The target is the PTS EIIA type-4 domain-containing protein from Mesoplasma lactucae.

Target sequence: MSLKTMVSILVVSHSHDLAKSTVDLIKEMKNSDFILDYIGGDHDRRLGTNAIEIKNKIKEIDQGDGVIIVPDIGSSILNARAAINLLSAENGNDASEYIKVFNGPFLEGLLAMVVVNDENETVNSLMDVGLETVINWKK

Starting minibinder: MTELERKLRRRRFLHLMVAFMLERRAKEDLGEEEEERLERSLAVARKKIAKLDAEIAAEEAANN

This is the structural model for those sequences.
Amino acid sequence: MSLKTMVSILVVSHSHDLAKSTVDLIKEMKNSDFILDYIGGDHDRRLGTNAIEIKNKIKEIDQGDGVIIVPDIGSSILNARAAINLLSAENGNDASEYIKVFNGPFLEGLLAMVVVNDENETVNSLMDVGLETVINWKK
Amino acid sequence: MTELERKLRRRRFLHLMVAFMLERRAKEDLGEEEEERLERSLAVARKKIAKLDAEIAAEEAANN
Repeated sequence: MSLKTMVSILVVSHSHDLAKSTVDLIKEMKNSDFILDYIGGDHDRRLGTNAIEIKNKIKEIDQGDGVIIVPDIGSSILNARAAINLLSAENGNDASEYIKVFNGPFLEGLLAMVVVNDENETVNSLMDVGLETVINWKK
Repeated sequence: MTELERKLRRRRFLHLMVAFMLERRAKEDLGEEEEERLERSLAVARKKIAKLDAEIAAEEAANN
């Protein structure tokens, strides 16, 4: 069992099947034994309800090194940001310091972060790598 | 797929990341913040490549 903790990565999608399939595909590229998990649902219609589920998952998977949330589309971004605000209020701190919402390309950024993540990375270094997704499959 | 094959795939992908970042640096007029982020990301990728190089070499030696 590892004594070291790592940044956790949480895929958030409108679709359960998309979130799950994305994680199943990407986990083969993991550089280390960090937590890669997902939340997805076709029936998430209310911002507040979805944000609570994301908040609870963050608390479940954060090992002390923070969490990067990787959303697929706009509503997932809004729900992730709302979850961070809820967590901040609950904890009495600024949760955005250790929980980040990735705003770059979904698959390319996720893959870049997954392939480099280990005990030596931080939420900020992974955000940097993900945002530098210069390996764009479309080019 | 074997563990060695997975490591080779990860190293290949990291090399593609480095190549693209180097091309961006050479061809784009980056702002100061963007250049600093790119340099940090290059350093991260190169460090992971060096680690994989050592692991792959060790596994290849053990298989001989």

All structures and binding effects described here are computed predictions and would need confirming by experiment.

## Mutant 1: F20E, M21T, R24E

Consider F20E, M21T and R24E, all on the binder's first helix. Relative to the starting design, predicted affinity was sharply lowered. F20 had rested against target V134 and I135, and R24 had formed a salt bridge with target E132. E20 shifted to target N136, the bridge disappeared, and position 21 stayed marginal. Bringing carboxylates close to E132 probably replaced attraction with repulsion. The starting sequence remained the working design.

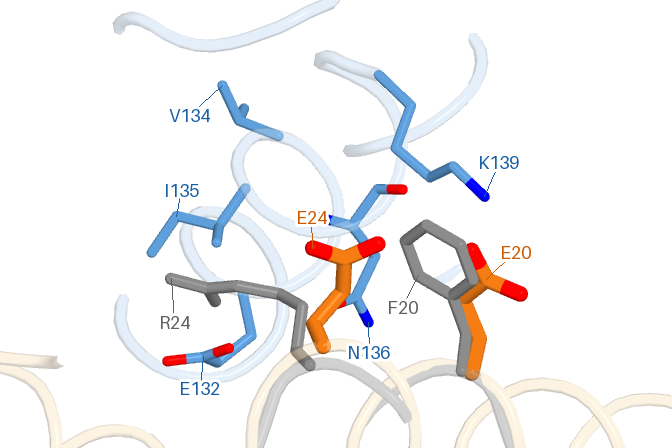
F20E and R24E near target E132, V134, I135 and N136, with old side chains gray, new ones orange and target residues blue. Only one of the repeated predictions is pictured each time, with dashes for its possible hydrogen bonds; the text goes by what most predictions agree on, which may be fewer bonds.

## Mutant 2: R9A, R24M, R37K

The predicted effect of R9A, R24M and R37K on binding, judged against the working design, was a large reduction. R9 had only grazed target M29, but R24 and R37 had converged on target E132 from separate helices. The mutant could not be placed reliably, so its contacts are unknown. Methionine has no charge and lysine offers fewer hydrogen bonds than arginine, so the hold on E132 may have suffered.

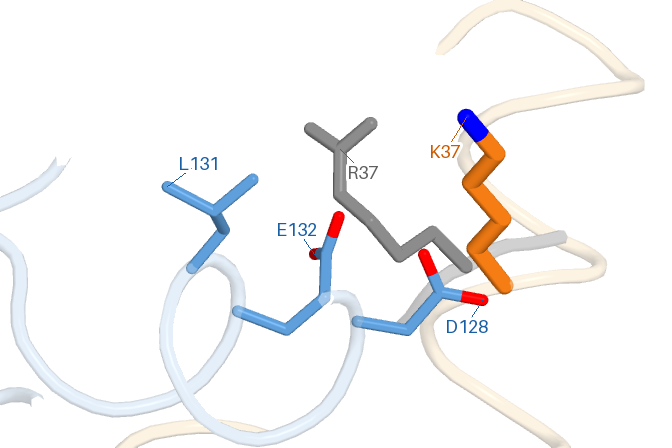
R37K beside target D128, L131 and E132.

## Mutant 3: F13Y, L14I, F20D, R37Y

The computed binding outcome for F13Y, L14I, F20D and R37Y was a heavy loss, with no dependable bound structure. In the working design, F13 sat among target M29, L111, V115 and W137, with L14 also against V115. A tyrosine hydroxyl could be costly in such greasy surroundings. Equally, D20 put a charge where F20 had met target V134 and I135, and Y37 could not form a salt bridge with target E132.

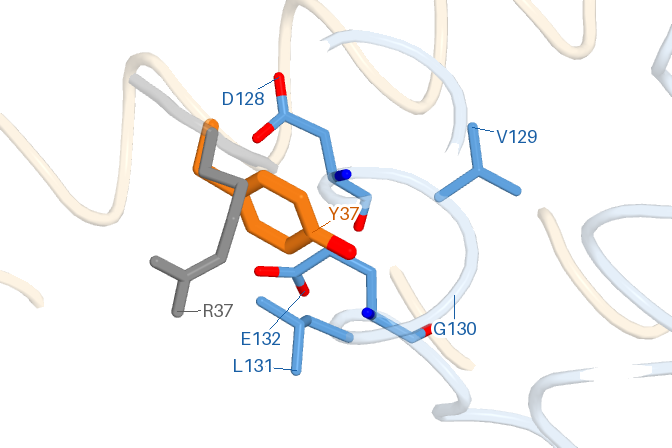
R37Y, superimposed on the earlier pose, with target D128, V129, L131 and E132.

## Mutant 4: R40M, V44G

Binding under R40M and V44G, both on the second helix, was predicted to be severely impaired. R40 had paired with target D128, and V44 had nestled against target V116, E121 and V129. No trustworthy complex emerged. Methionine cannot supply the charge pairing, while glycine removes the side chain and tends to destabilize a helix, so either edit could have been responsible.

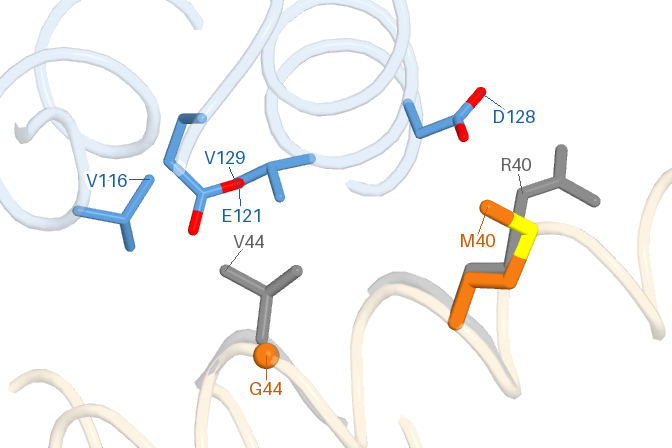
V44G and R40M, superimposed on the earlier pose, with target V116, E121, D128 and V129.

## Mutant 5: M1H, F20Y, R24I, K48V

After M1H, F20Y, R24I and K48V, modelled binding deteriorated greatly, and the binder's position became uncertain. M1 had made no lasting contact, and Y20 kept an aromatic ring. The likelier culprits were the other edits, which put branched hydrocarbons where R24 had paired with target E132 and K48 with target D118 and E121.

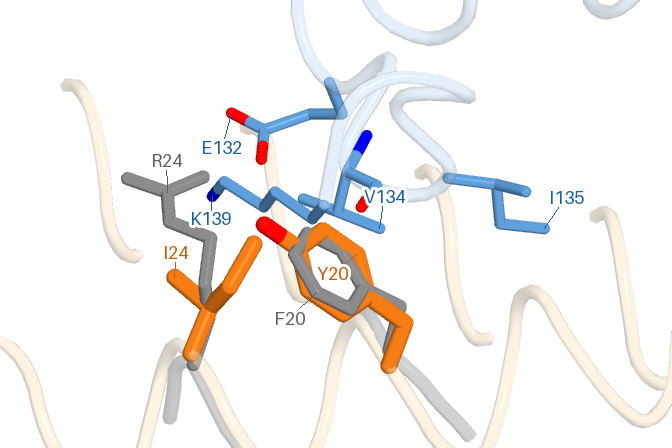
F20Y and R24I, superimposed on the earlier pose, with target E132, V134 and I135.

## Mutant 6: F20Q, M21R, K47R, L52I

Next came F20Q, M21R, K47R and L52I, and the result was predicted to bind more tightly than the working design. Where M21 had only brushed target E132, R21 lay against it and hydrogen-bonded to the backbone of target V129. R47 formed a salt bridge with target E121 that lysine had not made. Q20 exchanged target V134 and I135 for W137, and I52 had no steady partner.

Elsewhere, binder K51 paired with target D118 and binder R37 reached target L131, although some contacts went, including the bridge from binder R6 to target E28. Arginine's reach and charge plausibly suited this acidic surface, but no edit was tested alone. All four entered the working design.

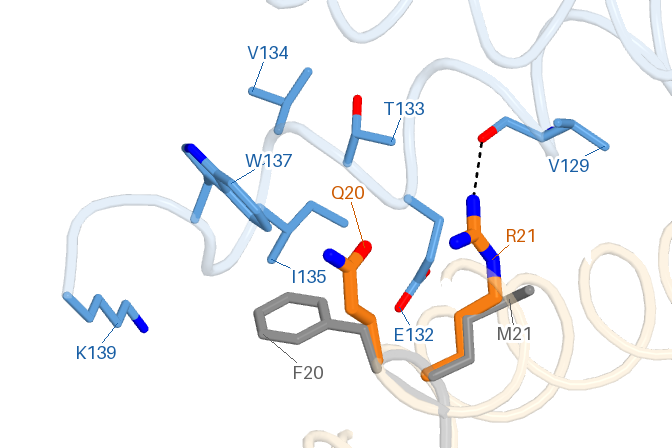
F20Q and M21R with target V129, E132, V134, I135 and W137.

## Mutant 7: F13M, R21M, R37K, S41A

Take F13M, R21M, R37K and S41A. Against the new working design, predicted affinity was much lower, and no reliable arrangement was found. M21 could not reproduce arginine's hydrogen bond to the target V129 backbone, and M13 replaced the rigid ring facing target M29, L111 and V115 with a flexible chain. The other edits altered side chains lying against target D128, V129, L131 and E132, so the damage may have been shared.

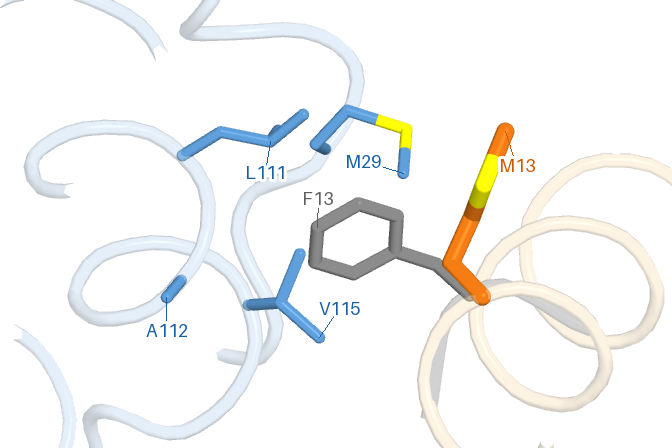
F13M, superimposed on the earlier pose, with target M29, L111, A112 and V115.

## Mutant 8: F13Y, R24K, R40K, R47P

The effect of F13Y, R24K, R40K and R47P was a steep reduction in predicted binding. The three arginines had paired with target E132, D128 and E121, respectively. Lysine keeps the charge but changes reach and geometry, whereas proline loses the charge and could have kinked the second helix. Y13 again brought a hydroxyl to a hydrophobic patch. Without a credible complex, these explanations could not be separated.

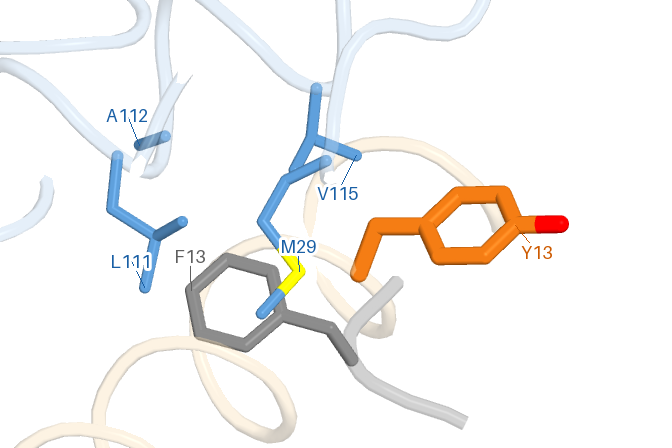
F13Y among target M29, L111, A112 and V115.

## Mutant 9: R10K, V44A

For R10K and V44A, the computed outcome against the working design was a large loss. K10 kept arginine's contact with target M29 and hydrogen-bonded to the target K30 backbone, but no longer leaned on target N31. A44 scarcely reached target V116, E121 and V129, where valine had fitted closely. Farther away, binder Q20 left target W137 and binder R37 left target L131, suggesting that the disturbance spread along the interface.

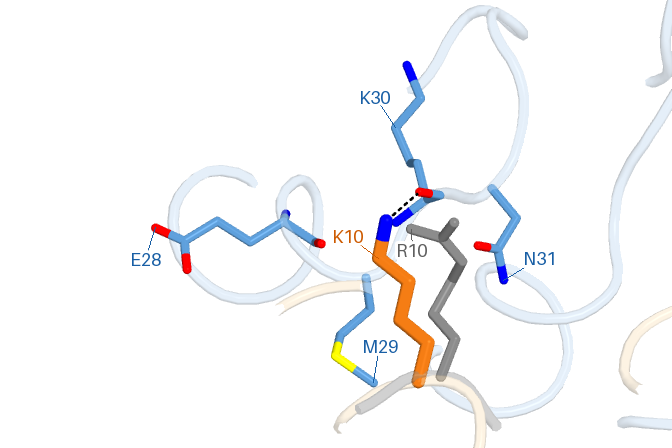
R10K beside target E28, M29, K30 and N31.

## Mutant 10: R24L, E28Q, R40E

Under R24L, E28Q and R40E, predicted binding was badly impaired, leaving no well-defined complex. The binder's own E28, in a loop, had made no consistent contact. The arginines probably mattered more: leucine could not pair with target E132, and E40 put a negative charge where a positive one had met target D128.

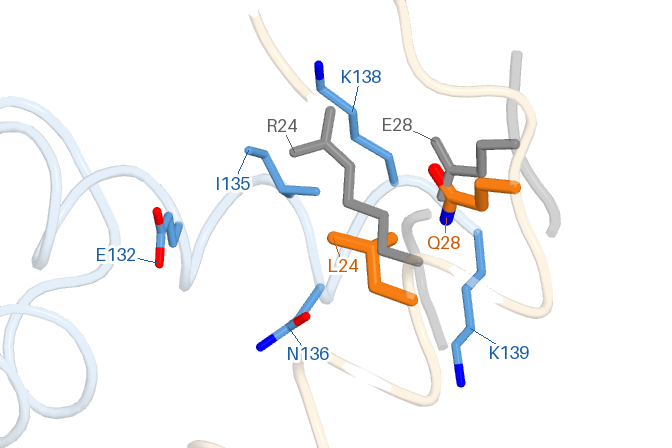
R24L and E28Q with target E132, I135, N136, K138 and K139.

## Mutant 11: L14I, R37A

Following L14I and R37A, computed binding deteriorated markedly, and the binder could not be located with confidence. L14 had rested on target V115, and R37 had stretched along target D128 and L131. Isoleucine branches closer to the backbone than leucine and may have fitted poorly, while alanine removed both a long packing surface and a positive charge beside target acids.

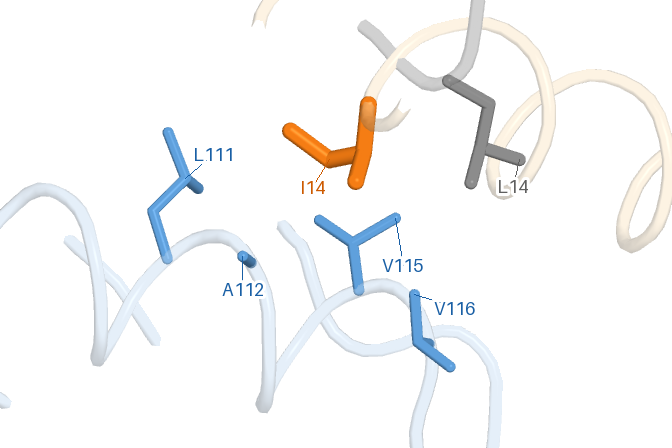
L14I near target L111, A112, V115 and V116.

## Mutant 12: R10E, R21H, E28M, V44L

Here the edits were R10E, R21H, E28M and V44L, giving a far looser predicted binder than the working design. E10 reversed the charge beside target M29 and N31, H21 shortened the side chain reaching the target V129 backbone, and L44 added bulk against target V116, E121 and V129. Any of these seemed likelier to matter than the binder loop edit at 28, though there was no dependable structure to check.

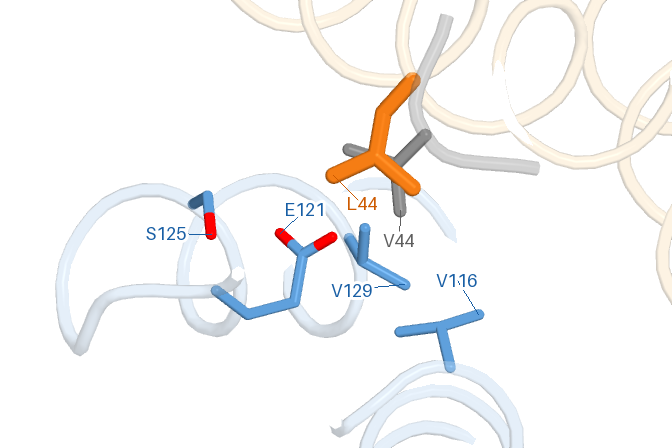
V44L facing target V116, E121, S125 and V129.

## Mutant 13: V44A, A45V, K48A

Consider V44A, A45V and K48A, clustered on the second helix. Relative to the working design, predicted affinity was raised. A44 only skimmed target V116, E121 and V129, and V45 just reached V116. A48 stayed against V116 but gave up lysine's salt bridges to target D118 and E121. Meanwhile, binder K51 gained a bridge to target E119, and binder R10 a hydrogen bond to the target E28 backbone.

The local contacts do not explain the gain, though smaller side chains perhaps let the helix settle differently. V44A was tolerated in this company, which cast suspicion on R10K in mutant 9. All three edits were carried forward.

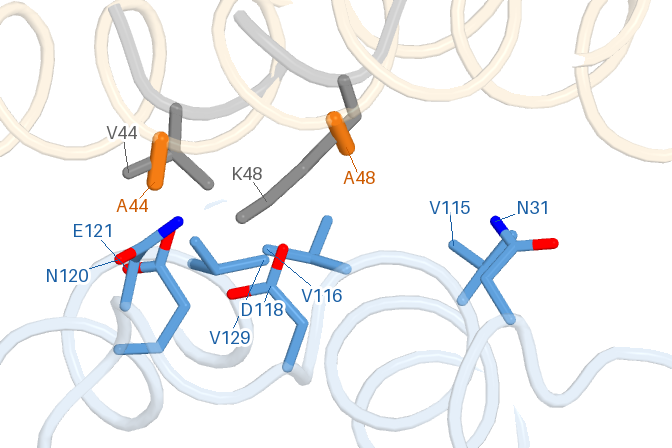
K48A and V44A with target V116, D118, E121 and V129.

## Mutant 14: K7L, E55Q

The predicted effect of K7L and E55Q, judged against the updated working design, was an improvement. Neither original residue had engaged the target steadily. Now Q55 hydrogen-bonded to target N31 and L7 lightly touched it. Binder I52 also settled against N31, and binder R10 added a hydrogen bond to the target K30 backbone. Glutamine's amide can both donate and accept hydrogen bonds, which suits an asparagine partner, and together the edits appeared to secure this target loop. Both were kept.

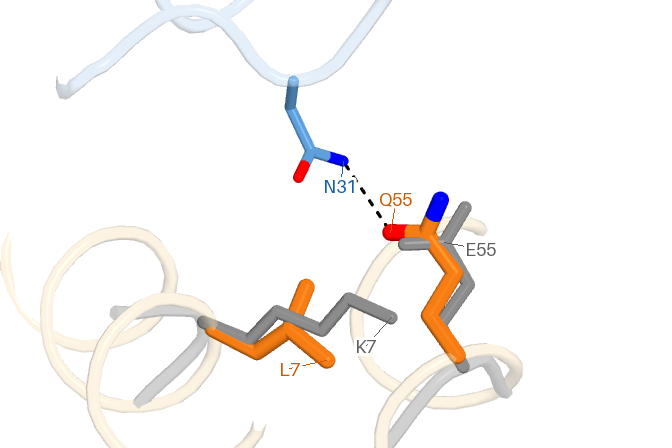
E55Q and K7L around target N31.

## Mutant 15: R10K, R21F, E34K

The modelled outcome for R10K, R21F and E34K, compared with that design, was a major loss. K10 retained hydrogen bonds to target K30 and N31, but lost the one to the target E28 backbone and much of arginine's packing, including on target V115. F21 still lay against target E132 but could not donate hydrogen bonds to the backbone there or at V129. Position 34 had been peripheral. Binder I52 and Q55 also released target N31, so both ends of the interface probably suffered.

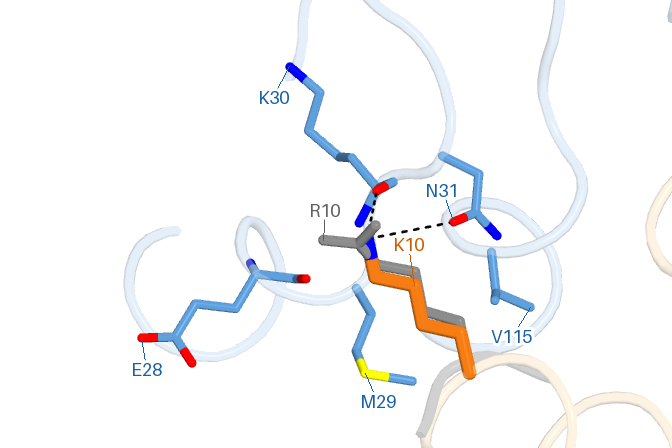
R10K with target E28, M29, K30, N31 and V115.

## Mutant 16: R10K, R37Y

Binding with R10K and R37Y was predicted to be strongly impaired. This time K10 preserved the hydrogen bonds to target E28, K30 and N31, yet its packing shrank to target M29, suggesting that arginine's shape mattered as well as its charge. Y37 stayed against target D128 but lost the salt bridge to target E132. Binder I52 and Q55 again left target N31, and binder Q20 left target W137.

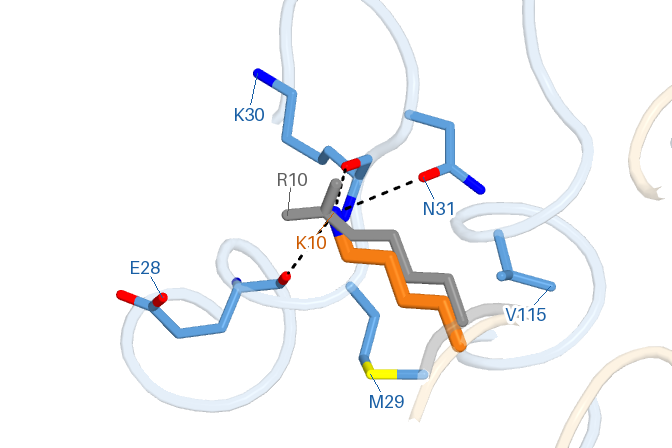
R10K against the target stretch from E28 to N31, with V115.

## Mutant 17: F13L, A48V

After F13L and A48V, expected binding deteriorated sharply. L13 still met target M29 and V115 but no longer reached target L111. V48 touched target V116 as alanine had, while binder Q55 lost its hydrogen bond to target N31. Leucine may have underfilled the hydrophobic patch, or valine nudged the second helix outward, but such modest contact changes hardly explain the size of the drop.

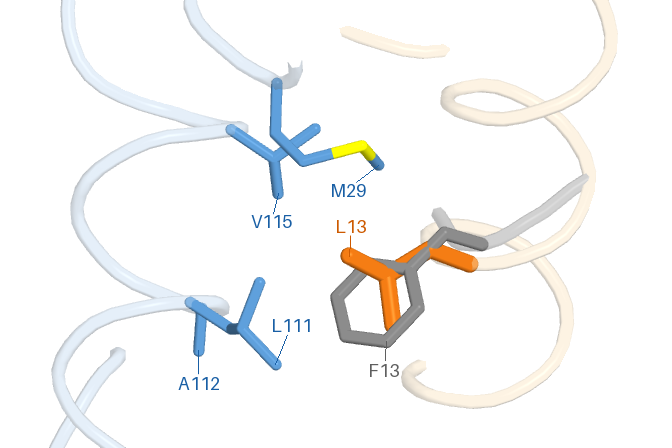
F13L among target M29, L111, A112 and V115.

## Mutant 18: L14A, L38I, A44V, I52V

This mutant combined L14A, L38I, A44V and I52V, and was predicted to be a looser binder than the working design. A14 nearly lost touch with target V115, and both V52 and binder Q55 came away from target N31. I38 kept leucine's contact with target E132, while V44 restored packing against target V116, E121 and V129. That packing and a few new contacts elsewhere apparently did not compensate for trimming positions 14 and 52.

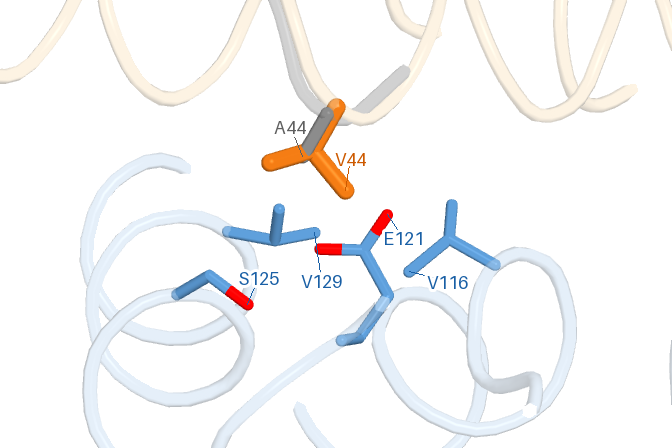
A44V facing target V116, E121, S125 and V129.

## Mutant 19: R10G, F13L

Take R10G with F13L. Predicted affinity fell far below that of the working design, and the binder sat differently on the target. Glycine erased arginine's network with target E28 through N31 and merely grazed target L111. L13 left target M29 and V115 for a site lined by E108, L111, A112, T133 and W137. These new contacts probably reflected a binder that had lost its anchor and slid.

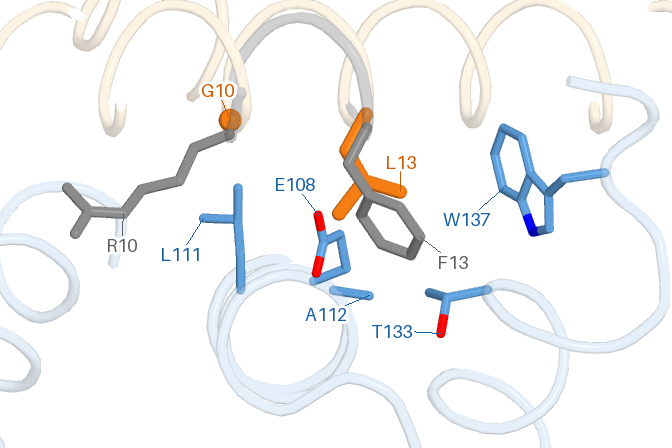
F13L and R10G, with the earlier binder superimposed on the mutant's pose, near target E108, L111, A112, T133 and W137.

## The resulting design

The best design overall was mutant 14, predicted to bind far better than the start. It carried K7L, F20Q, M21R, V44A, A45V, K47R, K48A, L52I and E55Q.

Final sequence: MTELERLLRRRRFLHLMVAQRLERRAKEDLGEEEEERLERSLAAVRRAIAKIDAQIAAEEAANN

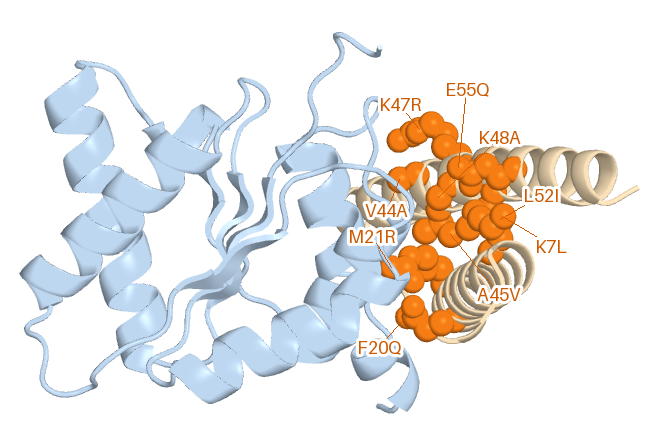
The final complex, with the target pale blue, the binder pale orange and side chains that differ from the start as orange spheres.

## What this target wants

The predictions favored a hydrophobic center flanked by positive charge, although edits always came in groups, so individual preferences remain inferences. At the center, binder F13 covered target M29, L111 and V115, supported by binder L14 on V115 and M17 on target A112. Facing target V116, the favored combination was alanine at binder 44 and 48 with valine at 45.

The target's acids were best met by long basic side chains: binder R24 and R37 for E132, R40 for D128, R47 for E121, and K51 for D118 and E119. Hydrogen bonds and packing secured the ends. Binder R10, I52 and Q55 held the target loop around N31, while binder Q20 and R21 engaged the target backbone at V129, E132 and T133.

The predictions disfavored sets of edits that replaced F13 or L14, placed acids near target D128 or E132, or put glycine or proline into the helices. They also favored keeping arginine at binder 10, 24, 37 and 40, where even lysine appeared only in mutants predicted to bind much more weakly.